# Substitutions in a minibinder against phosphatidylethanolamine-binding protein

The target is phosphatidylethanolamine-binding protein.

Target sequence: MPLTLSTTAFASGQPIPAKYSCRGQDVSPHLAWTDPPVATLSFALIMDDPDAPVGTWVHWVLFNIPASTRSLNEGVPTNAALADGSLQGITSARSHGYHGPCPPSGTHRYFFKLYALDSMLALSDNADKNQLLKGMEGHILAQSELMGTFSK

Starting binder sequence: MSPEERRELRRMRRYVREFLEALEEVEELLEEALERRRRQEQGGPADPAAAAANSREILRLHQWRVDLRLEMRALLRKANPAVARHFRRVFQ

This is the structural model for those sequences.
Amino acid sequence: MPLTLSTTAFASGQPIPAKYSCRGQDVSPHLAWTDPPVATLSFALIMDDPDAPVGTWVHWVLFNIPASTRSLNEGVPTNAALADGSLQGITSARSHGYHGPCPPSGTHRYFFKLYALDSMLALSDNADKNQLLKGMEGHILAQSELMGTFSK
Amino acid sequence: MSPEERRELRRMRRYVREFLEALEEVEELLEEALERRRRQEQGGPADPAAAAANSREILRLHQWRVDLRLEMRALLRKANPAVARHFRRVFQ
Repeated sequence: MPLTLSTTAFASGQPIPAKYSCRGQDVSPHLAWTDPPVATLSFALIMDDPDAPVGTWVHWVLFNIPASTRSLNEGVPTNAALADGSLQGITSARSHGYHGPCPPSGTHRYFFKLYALDSMLALSDNADKNQLLKGMEGHILAQSELMGTFSK
Repeated sequence: MSPEERRELRRMRRYVREFLEALEEVEELLEEALERRRRQEQGGPADPAAAAANSREILRLHQWRVDLRLEMRALLRKANPAVARHFRRVFQ
């Protein structure tokens, strides 16, 4: 049974509603997952856009999500430290927490990548995507990906 | 200018134009929202819920403007210096 990431906000591969973008409320969408490996001790989540003019633009870095967690409500606070012990690292906007799709033109793909890990990570909230990926090396039990699009 | 640099310049002109057009849209919306707030503060009584919604919109539009500027600056910073100099006025 593979780890499966899903959302109530949009169908896989379909447009992300403007609510979750710079053209709306700019809040994170609801996310949920099922079937994590039994050895899971934490989760990490990365949202990024590989289609940005600069290359990859990182929209969300979240890690040390508790092993018991199975969903994130819409509108996760943008604090670096969350009440459940999760940490939010540094995005390409040089800030913590989710910021939504904001392409100046065209249709971009936005990937939500969930990782089930066999440890908590000894990283601070200053960690960016690359430092998170490096910290996860050797600890990834499973991963799942959800993609939505957004057009100006 | 090399052929490669000329191709990059054409792409960059397109991207910068699109960013500037989006910024112009944000500025227009922000001016409208600020005008609504000014009228309310000058004694035209408004529904408190509408005033709160307008205040949230002003904050959202400020954030949208910041996000657009950050991405455009990141793009120009990454560009070949020979190309980037053609956009110096956009940022300074």

All structures and binding effects here are computed rather than measured, and they may be mistaken.

## Tyr15His

How does Tyr15His compare in predicted affinity with the incumbent, the best design so far and initially the starting binder? It falls short. Tyr15, in the binder's first helix, rests against target Pro53, whereas the histidine variant cannot be placed reliably. Aromatic rings stack well on proline, and the smaller, more polar histidine probably covers it less well.

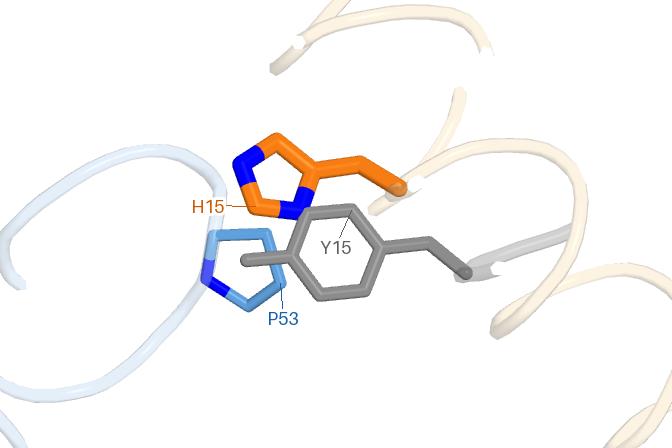
Tyr15His, with the old side chain in gray, the new one in orange and target Pro53 in blue. Dashes in these pictures mark polar contacts in a single prediction; only those that persist from model to model count as bonds in the text.

## Glu18Lys

What does Glu18Lys do to affinity? Predicted affinity drops sharply. Binder Glu18 lies against target Ser105 and hydrogen-bonds to it, but with lysine no dependable complex emerges. Reversing the charge removes a hydrogen-bond acceptor and may also repel nearby target Lys152.

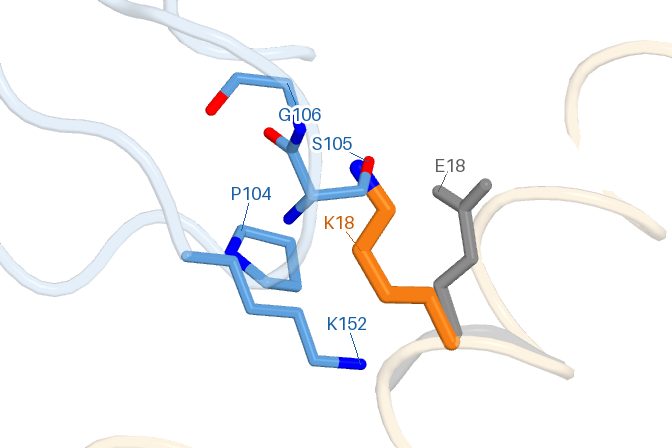
Glu18Lys laid onto the earlier design's pose, with target Pro104, Ser105, Gly106 and Lys152.

## Glu21Ala

Is Glu21Ala beneficial, detrimental or neutral? It is predicted to be detrimental. Binder Glu21, in the first helix, has no lasting contact with the target, yet alanine leaves the binder's placement uncertain. The contacts do not explain this loss.

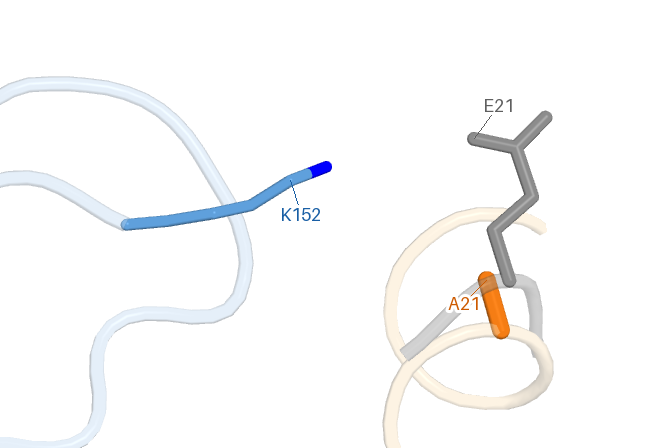
Glu21Ala, with target Lys152.

## Gly44Ala

How does Gly44Ala measure up to the incumbent? The two match closely in predicted affinity. Neither residue engages the target from this binder loop, which may be why an added methyl group matters so little. The substitution is not kept.

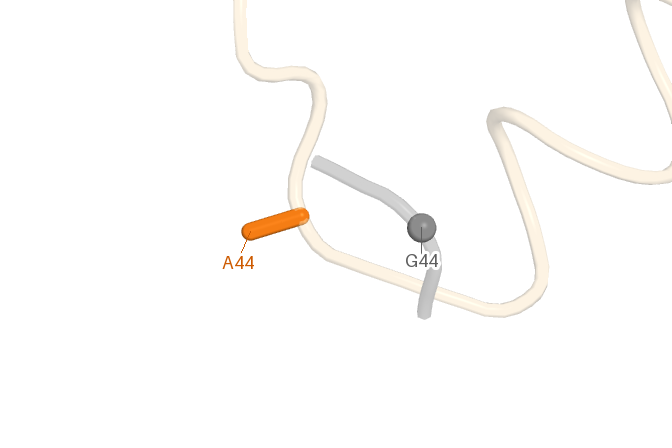
Gly44Ala, with the old binder laid onto the new pose and no target residue near enough to draw.

## Phe19His

How does affinity respond to Phe19His? It is predicted to decrease. Binder Phe19 presses on target Pro104 from the first helix, while the histidine variant has no trustworthy pose. The nonpolar proline ring likely prefers a hydrophobic partner.

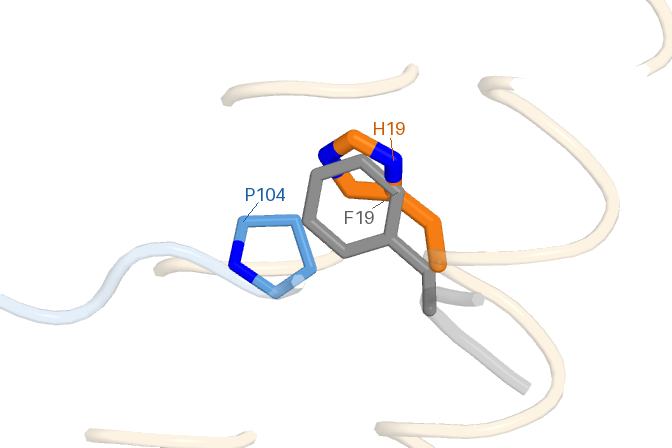
Phe19His, with target Pro104.

## Gln63Arg

Does Gln63Arg help, hurt or make no difference? It is predicted to help. Gln63, in the binder's second helix, has no steady partner, while arginine grazes target Asp26, Tyr98 and His99. A longer, positive side chain plausibly suits the negative aspartate. This variant becomes the incumbent.

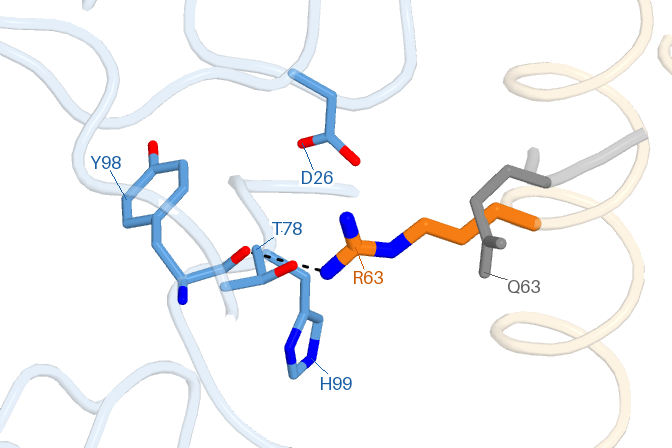
Gln63Arg, with target Asp26, Thr78, Tyr98 and His99.

## Leu70Ile

Where does Leu70Ile stand against the incumbent? It comes out ahead in predicted affinity. Binder Leu70 touches target Ala93, and isoleucine touches both Ala93 and Trp57, perhaps because its branching fits this surface better.

Elsewhere in the second helix, Arg60 now meets target Gln25 and Asp67 hydrogen-bonds to target His99, although Arg77 sits near the similarly charged target Arg94. Ile70 is carried forward.

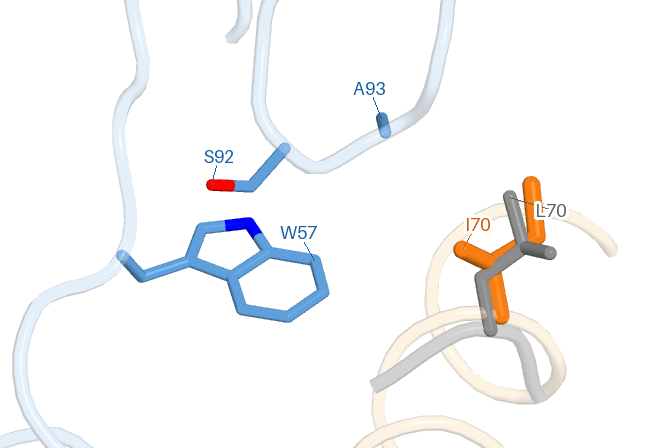
Leu70Ile, with target Trp57, Ser92 and Ala93.

## Phe19Leu

What effect does Phe19Leu have on affinity? Computed affinity decreases. Leucine still lies against target Pro104, now joined by binder Tyr15. However, binder Ala74 loses its contact with target Trp57, and binder Leu75 parts from target Pro53. Since histidine also falls short, this position seems to need a ring that is both large and nonpolar.

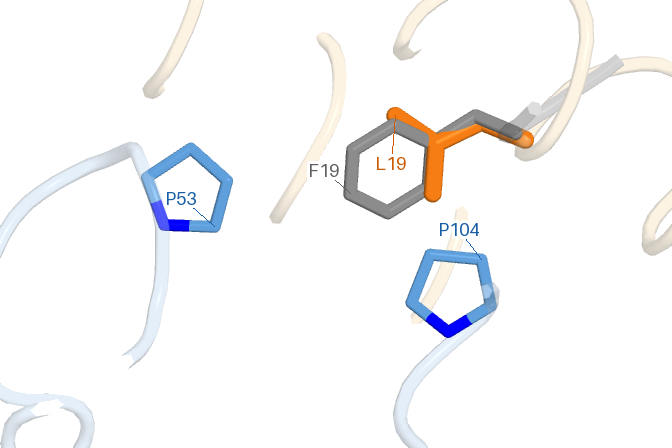
Phe19Leu, with target Pro53 and Pro104.

## Glu25Asp

Is Glu25Asp a gain, a loss or neither? It is a predicted loss. Both acids form a salt bridge from the first helix to target Arg23. With aspartate, though, binder Arg63 loses the salt bridge it makes to target Asp26 in the incumbent, and binder Ala74 leaves target Trp57. The shorter side chain may keep its partner only by shifting the binder.

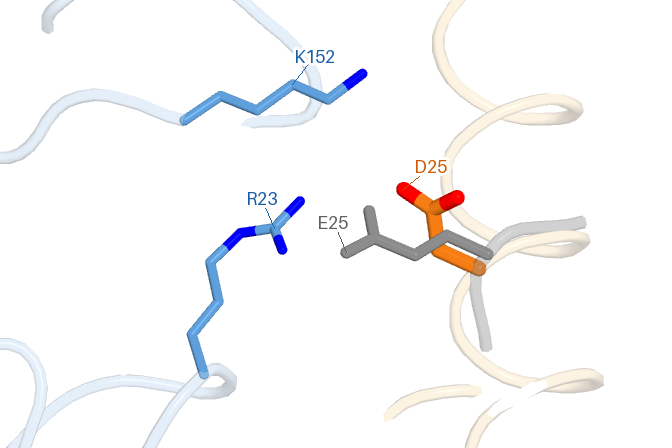
Glu25Asp, with target Arg23 and Lys152.

## Arg63Asn

How does Arg63Asn compare with the incumbent? Its predicted affinity is lower. Binder Arg63 pairs with target Asp26 and leans on target His99, while the short, neutral asparagine holds neither. Binder Asp67 also loses its hydrogen bond to His99.

Binder Arg60 lets go of target Gln25 and moves a hydrogen bond from the target backbone at Gly24 to Arg23, and binder Leu68 meets target Cys22. These rearrangements apparently cannot replace the arginine's reach and charge.

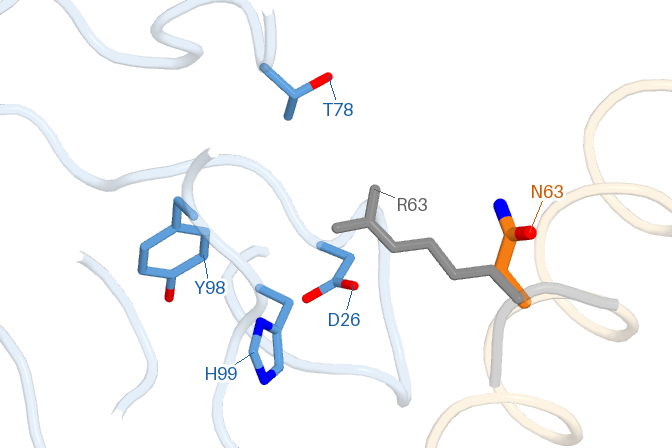
Arg63Asn, with target Asp26, Thr78, Tyr98 and His99.

## Ala74Phe

What happens to affinity with Ala74Phe? It is predicted to fall steeply. Binder Ala74 sits against target Trp57, and phenylalanine touches Val54 as well. Further along the same helix, however, Arg63 and Asp67 both lose contact with target His99. The bulky ring may act as a wedge, gaining a local contact at the expense of the wider fit.

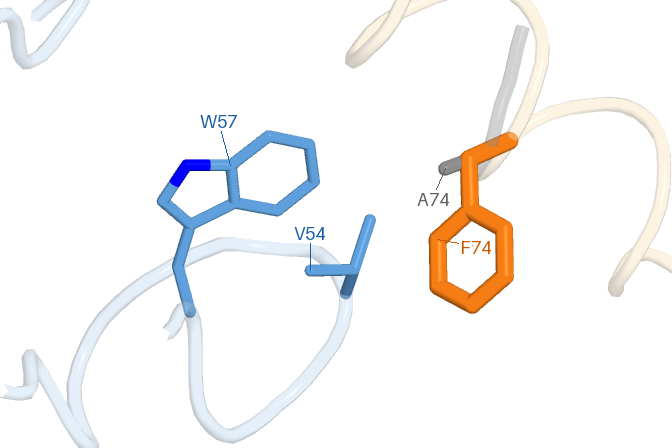
Ala74Phe, with target Val54 and Trp57.

## Glu25Trp

Is Glu25Trp beneficial, detrimental or neutral? It is strongly detrimental in the prediction. Binder Glu25 pairs with target Arg23, whereas the tryptophan variant has no reliable placement. Lost charge and added bulk are both plausible causes.

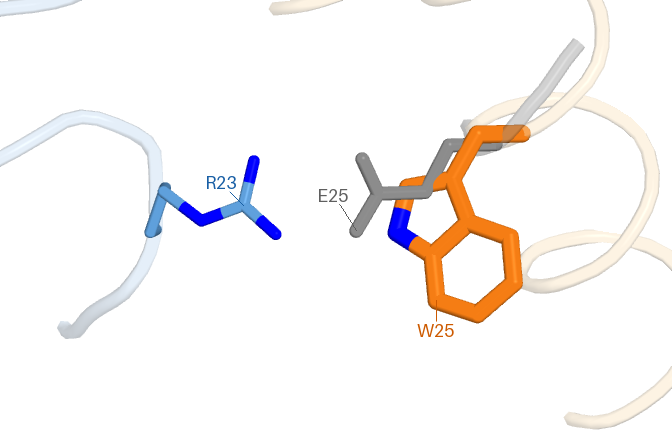
Glu25Trp laid onto the earlier design's pose, with target Arg23.

## Val66Ser

How does Val66Ser fare against the incumbent? It outperforms it in predicted affinity. Neither valine nor serine makes steady contact with the target from this spot in the second helix, so the contacts leave the gain unexplained. Ser66 joins Arg63 and Ile70 in the incumbent.

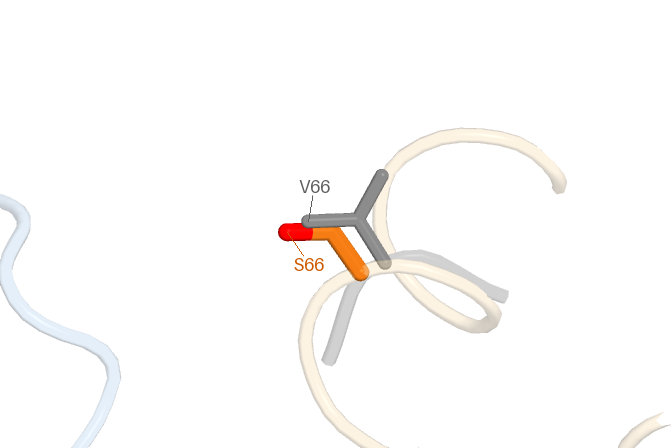
Val66Ser, with no target residue near enough to draw.

## Glu18Asp + Ala22Asp + Leu59Val + Asp67Ser

What does Glu18Asp + Ala22Asp + Leu59Val + Asp67Ser do to affinity? Predicted affinity increases. In the binder's first helix, Asp18 keeps the hydrogen bond to target Ser105 but gives up glutamate's packing against Pro104 and Ser105. Where binder Ala22 has no steady partner, Asp22 forms salt bridges with target Arg23 and Lys152 and touches Pro104.

In the second helix, position 59 stays out of contact, and Ser67 trades the aspartate's hydrogen bond to target His99 for glancing contact with target Trp57, Ala93 and His99. Binder Ile70 gains target Arg94, while binder Arg63 and Ala74 lose their packing against His99 and Trp57, respectively.

An acid between two positive residues is an appealing explanation, but this round does not isolate any one substitution. All four are carried forward.

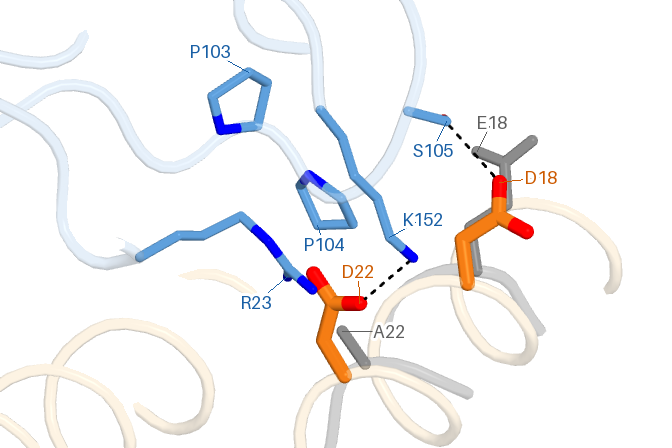
Glu18Asp + Ala22Asp, with target Arg23, Pro103, Pro104, Ser105 and Lys152.

## Glu25Pro

Does Glu25Pro help, hurt or change nothing? It is predicted to hurt. The salt bridge from binder Glu25 to target Arg23 disappears, and proline makes no lasting contact in its place. Lacking a backbone amide hydrogen, proline may also disturb the helix.

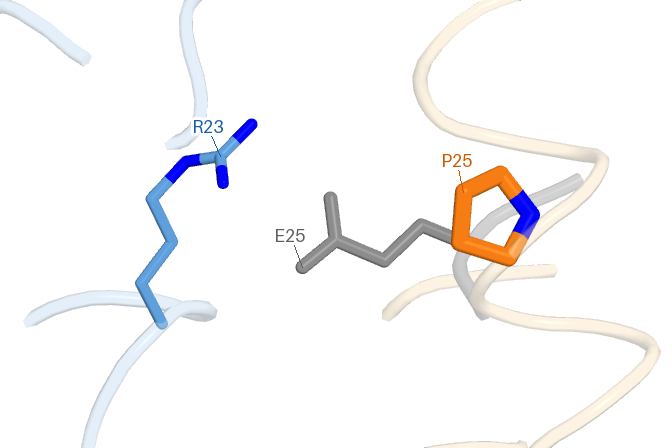
Glu25Pro, with target Arg23.

## Lys78Leu

How does Lys78Leu compare with the incumbent? It trails in predicted affinity. Binder Lys78, in the second helix, hydrogen-bonds to the backbone of target Val54, while leucine only rests against that residue. Loops often expose backbone carbonyls, so a hydrogen-bond donor probably serves better here than a hydrocarbon.

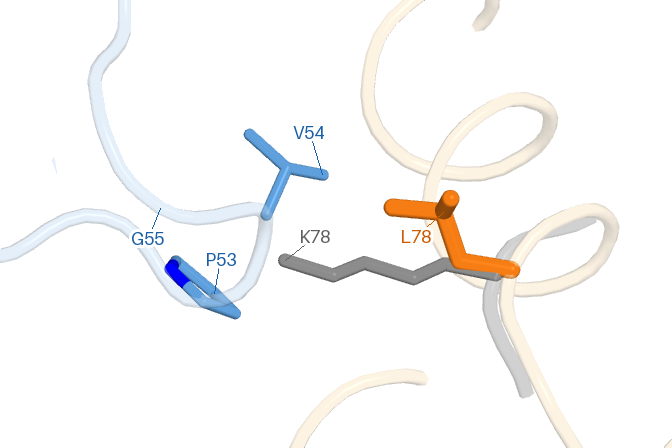
Lys78Leu, with target Pro53, Val54 and Gly55.

## The final design and what the target wants

The best design carries Glu18Asp + Ala22Asp + Leu59Val + Gln63Arg + Val66Ser + Asp67Ser + Leu70Ile. It is predicted to bind far better than the starting binder, through a confidently modelled interface.

Final binder sequence: MSPEERRELRRMRRYVRDFLEDLEEVEELLEEALERRRRQEQGGPADPAAAAANSREIVRLHRWRSSLRIEMRALLRKANPAVARHFRRVFQ

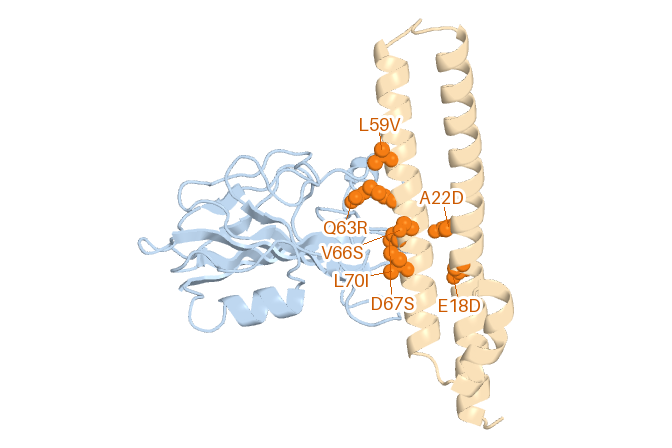
The whole final complex, with the target in pale blue, the binder in pale orange and side chains that differ from the start as orange spheres.

On the binder's first helix, the predictions favor aromatic rings against prolines: Tyr15 on target Pro53 and Phe19 on target Pro104. They also favor an acid at 18 for target Ser105 and the full length of Glu25 for target Arg23. Binder Asp22 bridges target Arg23 and Lys152, though its benefit is seen only in combination.

On the second helix, they favor a long, positive Arg63 for target Asp26, a branched Ile70 and a small Ala74 near target Trp57, and a donor such as Lys78 for the target backbone at Val54. Binder Arg60 and Trp64 hold the target loop around Cys22, and binder Glu71 and Leu75 pack around target Val54, but no round tests these four. Binder Glu21 and Ser66 are preferred for reasons the contacts do not reveal.

The predictions argue against smaller replacements for the binder's rings at 15 and 19, positive charge at 18, a shorter or uncharged residue at 25, a short neutral one at 63, bulk at 74 and a purely hydrophobic side chain at 78.